Biochemist: A lysine stands out at this site, on a strand beside an alanine-rich helix. The target is a heme-binding protein from Eubacteriales, possibly just one domain of it: MDEQLICRAVEQAVREAGMAVMTLEKAKRLIDKVEKKAEEMGVRAIIAVANTAARPVAVHCMDNAYIASFDIALNKAYTSAGLKMSTAKLSELAGPGQPLYGIQHTNEGKIVIFGGGEVLKINGKIAGALGVSGGTLEQDTFLAAYGKEVFEQGV

The starting design is a 93-residue minibinder: SIKGDLKAIQKRGNKRLKKLLKKLKKAGFTKKELKLVKRLAKRWQKDHLAEVKARLEAIEDNGGSAEDIADAAAAALNIVDDAYSFMEELLLN

Computed backbone of the complex, before any changes:
Amino acid sequence: MDEQLICRAVEQAVREAGMAVMTLEKAKRLIDKVEKKAEEMGVRAIIAVANTAARPVAVHCMDNAYIASFDIALNKAYTSAGLKMSTAKLSELAGPGQPLYGIQHTNEGKIVIFGGGEVLKINGKIAGALGVSGGTLEQDTFLAAYGKEVFEQGV
Amino acid sequence: SIKGDLKAIQKRGNKRLKKLLKKLKKAGFTKKELKLVKRLAKRWQKDHLAEVKARLEAIEDNGGSAEDIADAAAAALNIVDDAYSFMEELLLN
């Protein structure tokens, strides 16, 4: 009994550690769910997933999304991966009179200071980030939060 | 270098295993149980290092940069840390 418990615990531990990595398959499944939610809301979005190095893993461009949303979605994912916080949270720190005012001009202008970027975790560990652009600020923020929730529930 | 990255990952795993076994001994694990944990963890580390070597070599063979290799090696180190942290959590609770 104790031997079987030890074997199962070690096997579970190493399985969970291997699952804590952003893969193309996980990114594609996440994007499909966010894309479906965006369709239900009538939003034409660009949806980007980045790994822990803030490099893109996958990007989907819904038909007729705004051209500008491509870079914005990528930069939202970049920002959340690079700063380990949502872009909505960063906006609270980057407003006029706030300590990080002006951060949007750093990193070649890639830092986004408005909602739509989220950190993605597996078993409490950062695995990457999601960026969504194409709706209103509120719609993009909702879609990114939705994506984070479904990803962390085991998508 | 790939060889250096693999050595660093192996060293981290050996250090984490030693720390884990000390914690388990203090928690009342028997000598037989400690040997089992050590055997399973060492087997996993060997398999993990082989997988990492193949991945790093594939990155290099496909024209990947030194930065690409370093990023993959860092991810492989994080997997080692996570595996041992989860082992601690599951075996001690």
């Amino acid at each position: 009994m104790d031997e079987q418990l030890i074997c199962r615990a070690v096997e579970q531990a190493v399985r969970e550690a291997g699952m804590a990595v952003m893969t193309l398959e996980k990114a594609k499944r996440l994007i499909d769910k966010v894309e479906k939610k965006a369709e239900e809301m009538g939003v034409r979005a660009i949806i980007a997933v980045a790994n822990t190095a803030a490099r893109p893993v996958a990007v989907h461009c819904m038909d007729n999304a705004y051209i500008a949303s491509f870079d914005i979605a990528l930069n939202k994912a970049y920002t959340s991966a690079g700063l380990k916080m949502s872009t909505a949270k960063l906006s609270e720190l980057a407003g006029p009179g706030q300590p990080l005012y002006g951060i949007q001009h750093t990193n070649e202008g890639k830092i986004v200071i408005f909602g739509g970027g989220e950190v993605l975790k597996i078993n409490g560990k950062i695995a990457g980030a999601l960026g969504v652009s194409g709706g209103t600020l509120e719609q993009d923020t909702f879609l990114a939060a939705y994506g984070k929730e479904v990803f962390e529930q085991g998508v | 270098s790939i060889k250096g990255d693999l050595k660093a990952i192996q060293k981290r795993g050996n250090k984490r295993l030693k720390k884990l076994l000390k914690k388990l001994k203090k928690a009342g694990f028997t000598k037989k149980e400690l040997k089992l944990v050590k055997r399973l963890a060492k087997r996993w580390q060997k398999d993990h290092l082989a997988e990492v070597k193949a991945r790093l070599e594939a990155i290099e063979d496909n024209g990947g940069s030194a930065e690409d290799i370093a990023d993959a090696a860092a991810a492989a180190l994080n997997i080692v840390d996570d595996a041992y942290s989860f082992m601690e959590e599951l075996l001690l609770n």

Structural biologist: That is the target's Lys125, and the binder's second and third helices face the site. All structures and binding outcomes here are computed, not measured.

Biochemist: The first trial makes three mutations in binder helix 3: Ala74→Ser, Asp82→Tyr and Ser85→Asp. Asp82 touches target Ala17 and forms a salt bridge with Lys125, while the other two have no steady contact. What happens?

Structural biologist: Computed binding goes up, and this becomes the running best. Tyr82 lies against target Ala17, Ala20 and Lys125 and hydrogen-bonds to the Ile126 backbone. Asp85 takes over the salt bridge, and Ser74 stays out of contact. Adding a ring while keeping the charge pair probably helps, though the mutations aren't separated.

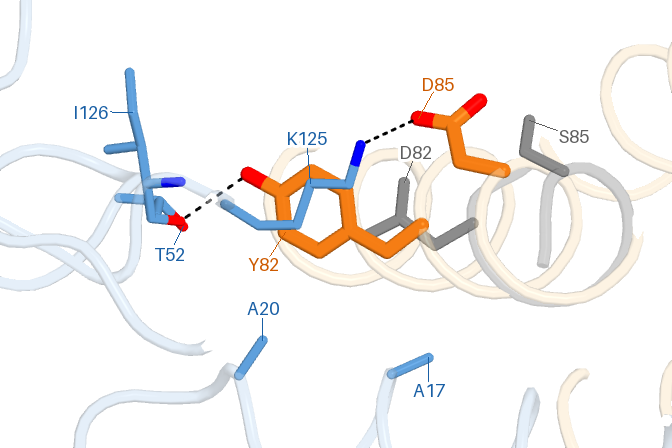
Asp82→Tyr and Ser85→Asp near Ala17, Ala20, Lys125 and Ile126, with old side chains gray, new ones orange and target residues blue. Here and below, any dashes link polar atoms that lie close in one sampled model; the text follows the consensus of the predictions, so the two can differ.

Biochemist: What about Tyr82→Glu, replacing that ring on Ala17, Ala20 and Lys125?

Structural biologist: It is predicted to impair binding, so tyrosine stays. Glu82 touches Ala17 and hydrogen-bonds to the backbone of target Gly18, but loses Ala20, Lys125 and Ile126. A flexible acid seems a poor substitute for the ring.

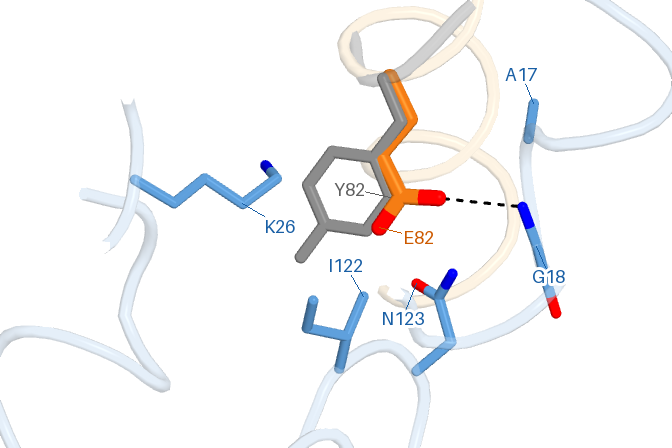
Tyr82→Glu near target Ala17 and Gly18, with the old binder laid onto the new pose.

Biochemist: Next come Trp44→Tyr, Tyr82→Trp and Phe86→Asn. Trp44, in helix 2, rests on target Val14. Tyr82 has the contacts you described, and Phe86, in helix 3, spans target Ala13, Glu16, Ala17, Asn123 and Lys125.

Structural biologist: The set is predicted to be deleterious and is dropped. Tyr44 still meets Val14, and Trp82 keeps the packing without the Ile126 hydrogen bond. Asn86 reaches only Ala13, hydrogen-bonding to its backbone. Either loss could matter.

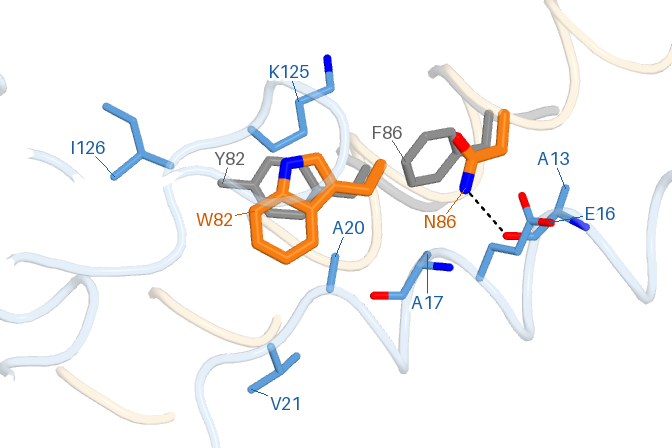
Tyr82→Trp and Phe86→Asn near target Ala13, Ala17, Ala20 and Lys125.

Biochemist: And Tyr82→Ser with Phe86→Leu, changing both rings that touch Ala17 and Lys125?

Structural biologist: Computed binding goes down, so both rings remain. Ser82 retains only Ala17. Leu86 holds the target helix but misses Asn123 and Lys125. The smaller side chains apparently cannot span helix and strand.

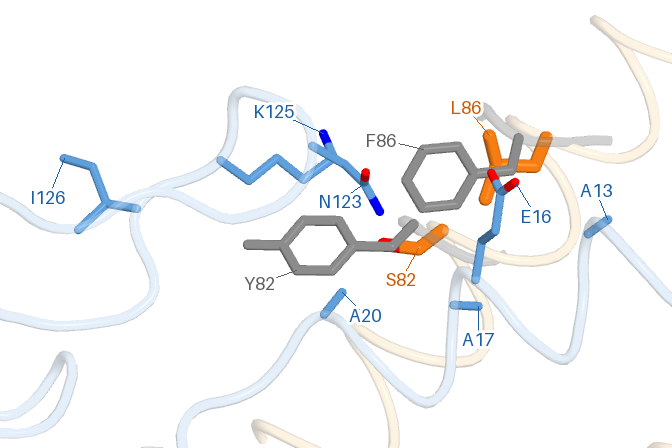
Tyr82→Ser and Phe86→Leu near target Ala13, Glu16, Ala17 and Lys125.

Biochemist: Tyr82→Phe removes just the hydroxyl from the residue bonded to the Ile126 backbone. How does that fare?

Structural biologist: It is predicted to diminish binding and isn't kept. Phe82 covers the same three target residues but cannot make the hydrogen bond, which suggests the hydroxyl itself contributes.

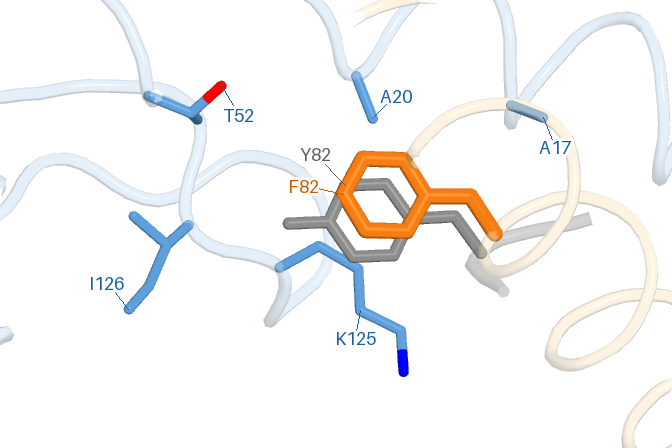
Tyr82→Phe near target Ala17, Ala20, Lys125 and Ile126.

Biochemist: Now Asp71→Ala and Ile79→Val, both in helix 3. Asp71 forms a salt bridge with target Arg55, and Ile79 touches target Val21.

Structural biologist: Together they are predicted to improve binding, giving a new running best. Ala71 only grazes target Ala53 and Arg55, and Val79 sits on Ala17. The contacts don't explain the gain, and neither mutation can be credited alone.

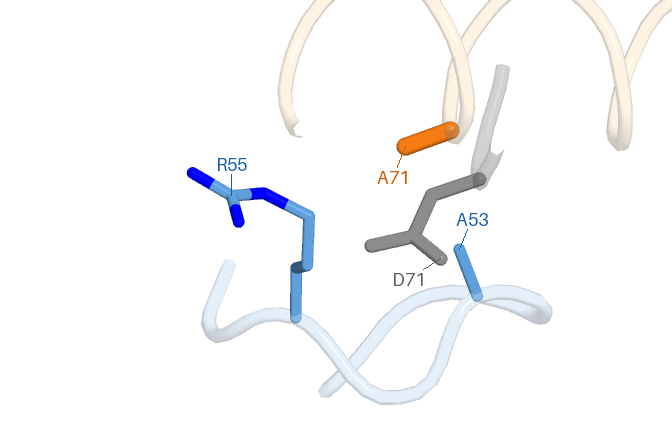
Asp71→Ala beside target Ala53 and Arg55.

Biochemist: Near the end of helix 3, Leu90 lies against target Ala9, Gln12 and Ala13. What does Leu90→Asn do?

Structural biologist: It is predicted to be neutral, so leucine stays. Asn90 touches only Ala9 and hydrogen-bonds to its backbone. The leucine's wider packing seems dispensable.

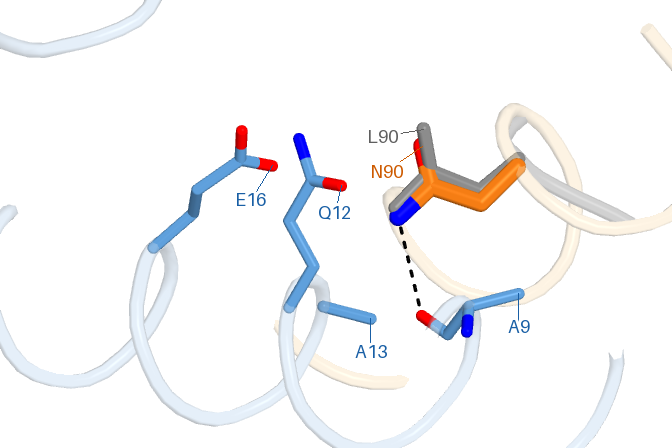
Leu90→Asn near target Ala9, Gln12 and Ala13.

Biochemist: Take Trp44→Met, Phe86→Val and Met87→Trp together. Trp44 covers Val14, Phe86 stretches from Ala13 to Lys125, and Met87 touches Ala13.

Structural biologist: They are predicted to destabilize the complex severely and are discarded. The binder can't be placed reliably, so I can't describe new contacts. Removing two rings and adding bulk nearby may spoil the fit.

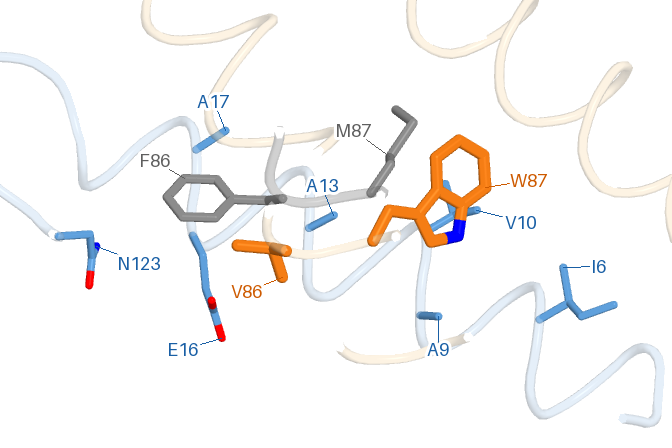
Phe86→Val and Met87→Trp near target Val10, Ala13 and Ala17.

Biochemist: In helix 2, Leu36 contacts target Glu3, Ile6 and Cys7. What comes of Leu36→Lys?

Structural biologist: Computed binding hardly moves, and Leu36 is retained. Lys36 forms a salt bridge with Glu3 but gives up Ile6 and Cys7, plausibly an even trade.

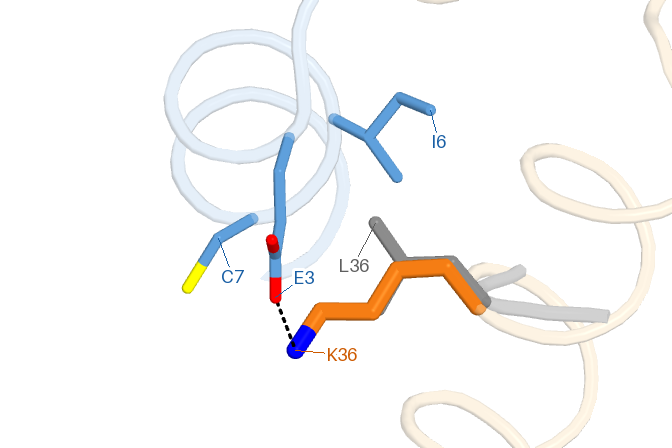
Leu36→Lys near target Glu3, Ile6 and Cys7.

Biochemist: And Ala83→Ile, where helix 3 rests against target Val14?

Structural biologist: Computed binding drops sharply, so alanine stays. Ile83 touches Ala13 as well as Val14, but binder Val79 loses target Ala17. The branched side chain probably wedges closely packed helices apart.

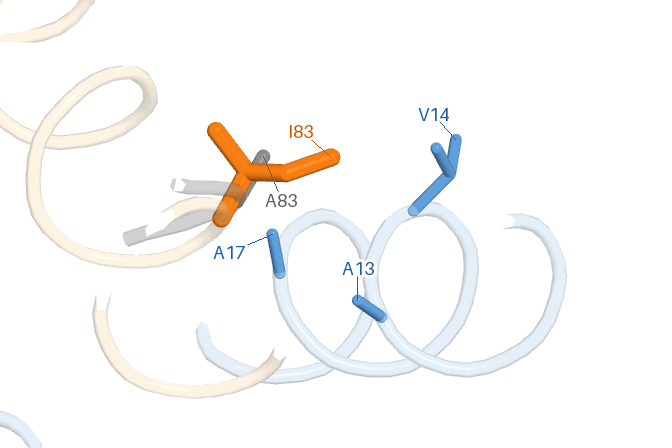
Ala83→Ile near target Ala13, Val14 and Ala17.

Biochemist: Then Phe86→Met alone, at the ring touching Ala13, Glu16, Ala17, Asn123 and Lys125.

Structural biologist: That is predicted to impair binding greatly, and phenylalanine remains. Met86 keeps only Ala13. Binder Tyr82 shifts toward target Glu16 and Asn123, losing Lys125 and Ile126, and binder Asn78 loses its hydrogen bond to target Thr52. The ring likely both covers the surface and holds its neighbor in place.

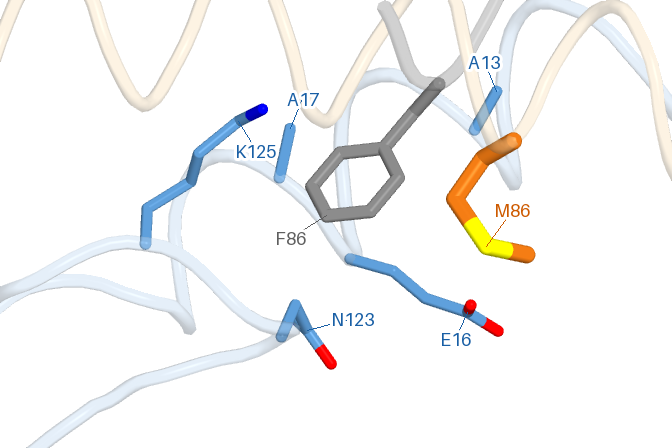
Phe86→Met near target Ala13, Glu16, Ala17, Asn123 and Lys125.

Biochemist: What about Leu90→Glu, again at the contact with Ala9, Gln12 and Ala13?

Structural biologist: The predicted effect is negligible, and it isn't adopted. Glu90 touches Ala9 and sits near the like charge of target Glu16. Perhaps solvent at this edge softens the repulsion.

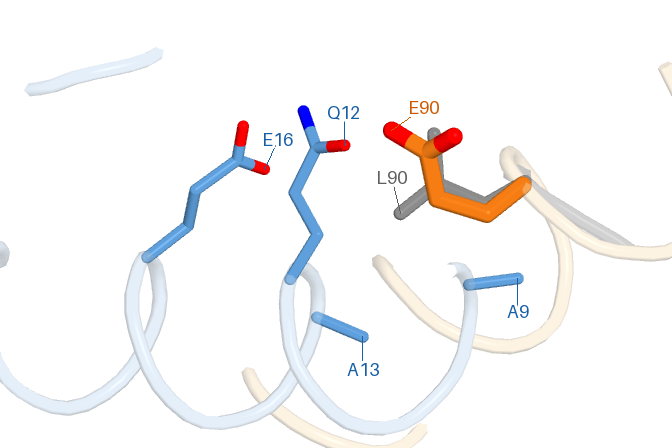
Leu90→Glu near target Ala9, Gln12, Ala13 and Glu16.

Biochemist: And Leu90→Phe, putting a ring on those same three residues?

Structural biologist: Computed binding is about the same, so the running best stands. Phe90 keeps all three and adds Glu16. With amide, acid and ring all tolerated, this position seems to contribute little.

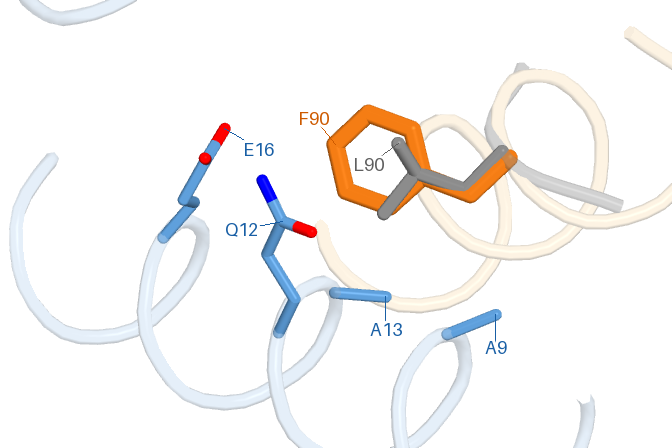
Leu90→Phe near target Ala9, Gln12, Ala13 and Glu16.

Biochemist: Ala75, in helix 3, has no steady contact with the target. What does Ala75→Ile do?

Structural biologist: It is predicted to boost binding greatly and becomes the running best. Ile75 reaches Val21, Asn51 and Ala53 in the target's loops. It probably fills a gap that alanine leaves empty, burying more nonpolar surface.

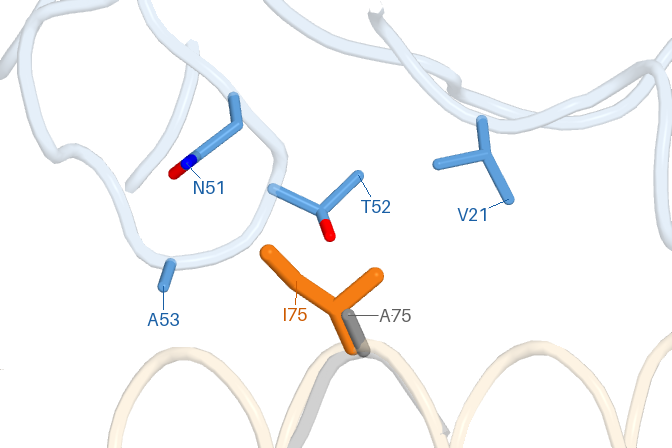
Ala75→Ile near target Val21, Asn51 and Ala53.

Biochemist: Val79 rests on target Ala17. What if Val79→Ile restores the original residue?

Structural biologist: Predicted binding is essentially unchanged, and valine stays. Ile79 adds target Val21 while binder Ile75 loses it, so the contact seems merely to change hands.

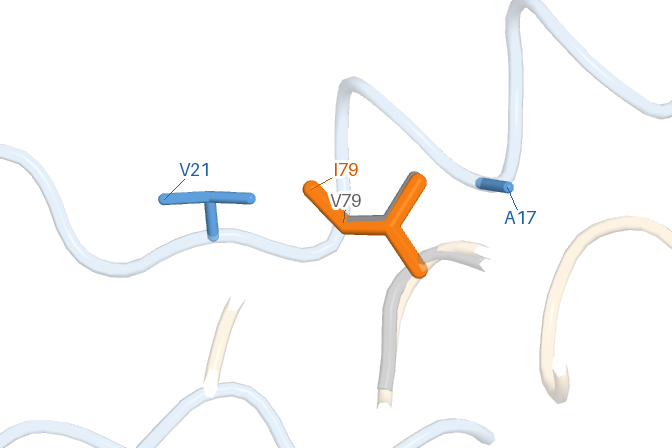
Val79→Ile near target Ala17 and Val21.

Biochemist: Which design is best overall?

Structural biologist: The one carrying Asp71→Ala, Ala74→Ser, Ala75→Ile, Ile79→Val, Asp82→Tyr and Ser85→Asp. It has a confidently modelled interface and far better predicted binding than the start: SIKGDLKAIQKRGNKRLKKLLKKLKKAGFTKKELKLVKRLAKRWQKDHLAEVKARLEAIEDNGGSAEDIAAAASIALNVVDYAYDFMEELLLN

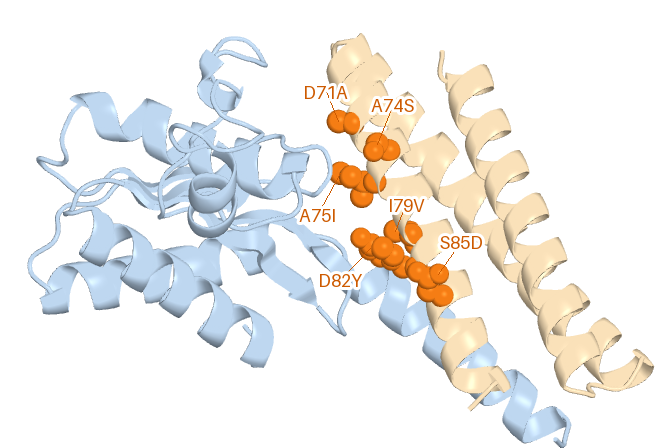
The whole final complex, with the target pale blue, the binder pale orange and side chains that differ from the start as orange spheres.

Biochemist: So what does this target want from a binder?

Structural biologist: The predictions favor a closely fitted helix 3. That means isoleucine at 75 against the target's loops, tyrosine at 82 bonding to the Ile126 backbone, little bulk at 83 against Val14, and phenylalanine at 86 spanning the target's helix and strand. Asp85 pairs with target Lys125, and helix 2 lays Leu40 and Trp44 on target Val10 and Val14, though their individual contributions aren't isolated. Binder positions 36, 79 and 90 tolerate the substitutions tried. The predictions argue against losing the hydroxyl at 82, crowding 83 or removing the ring at 86.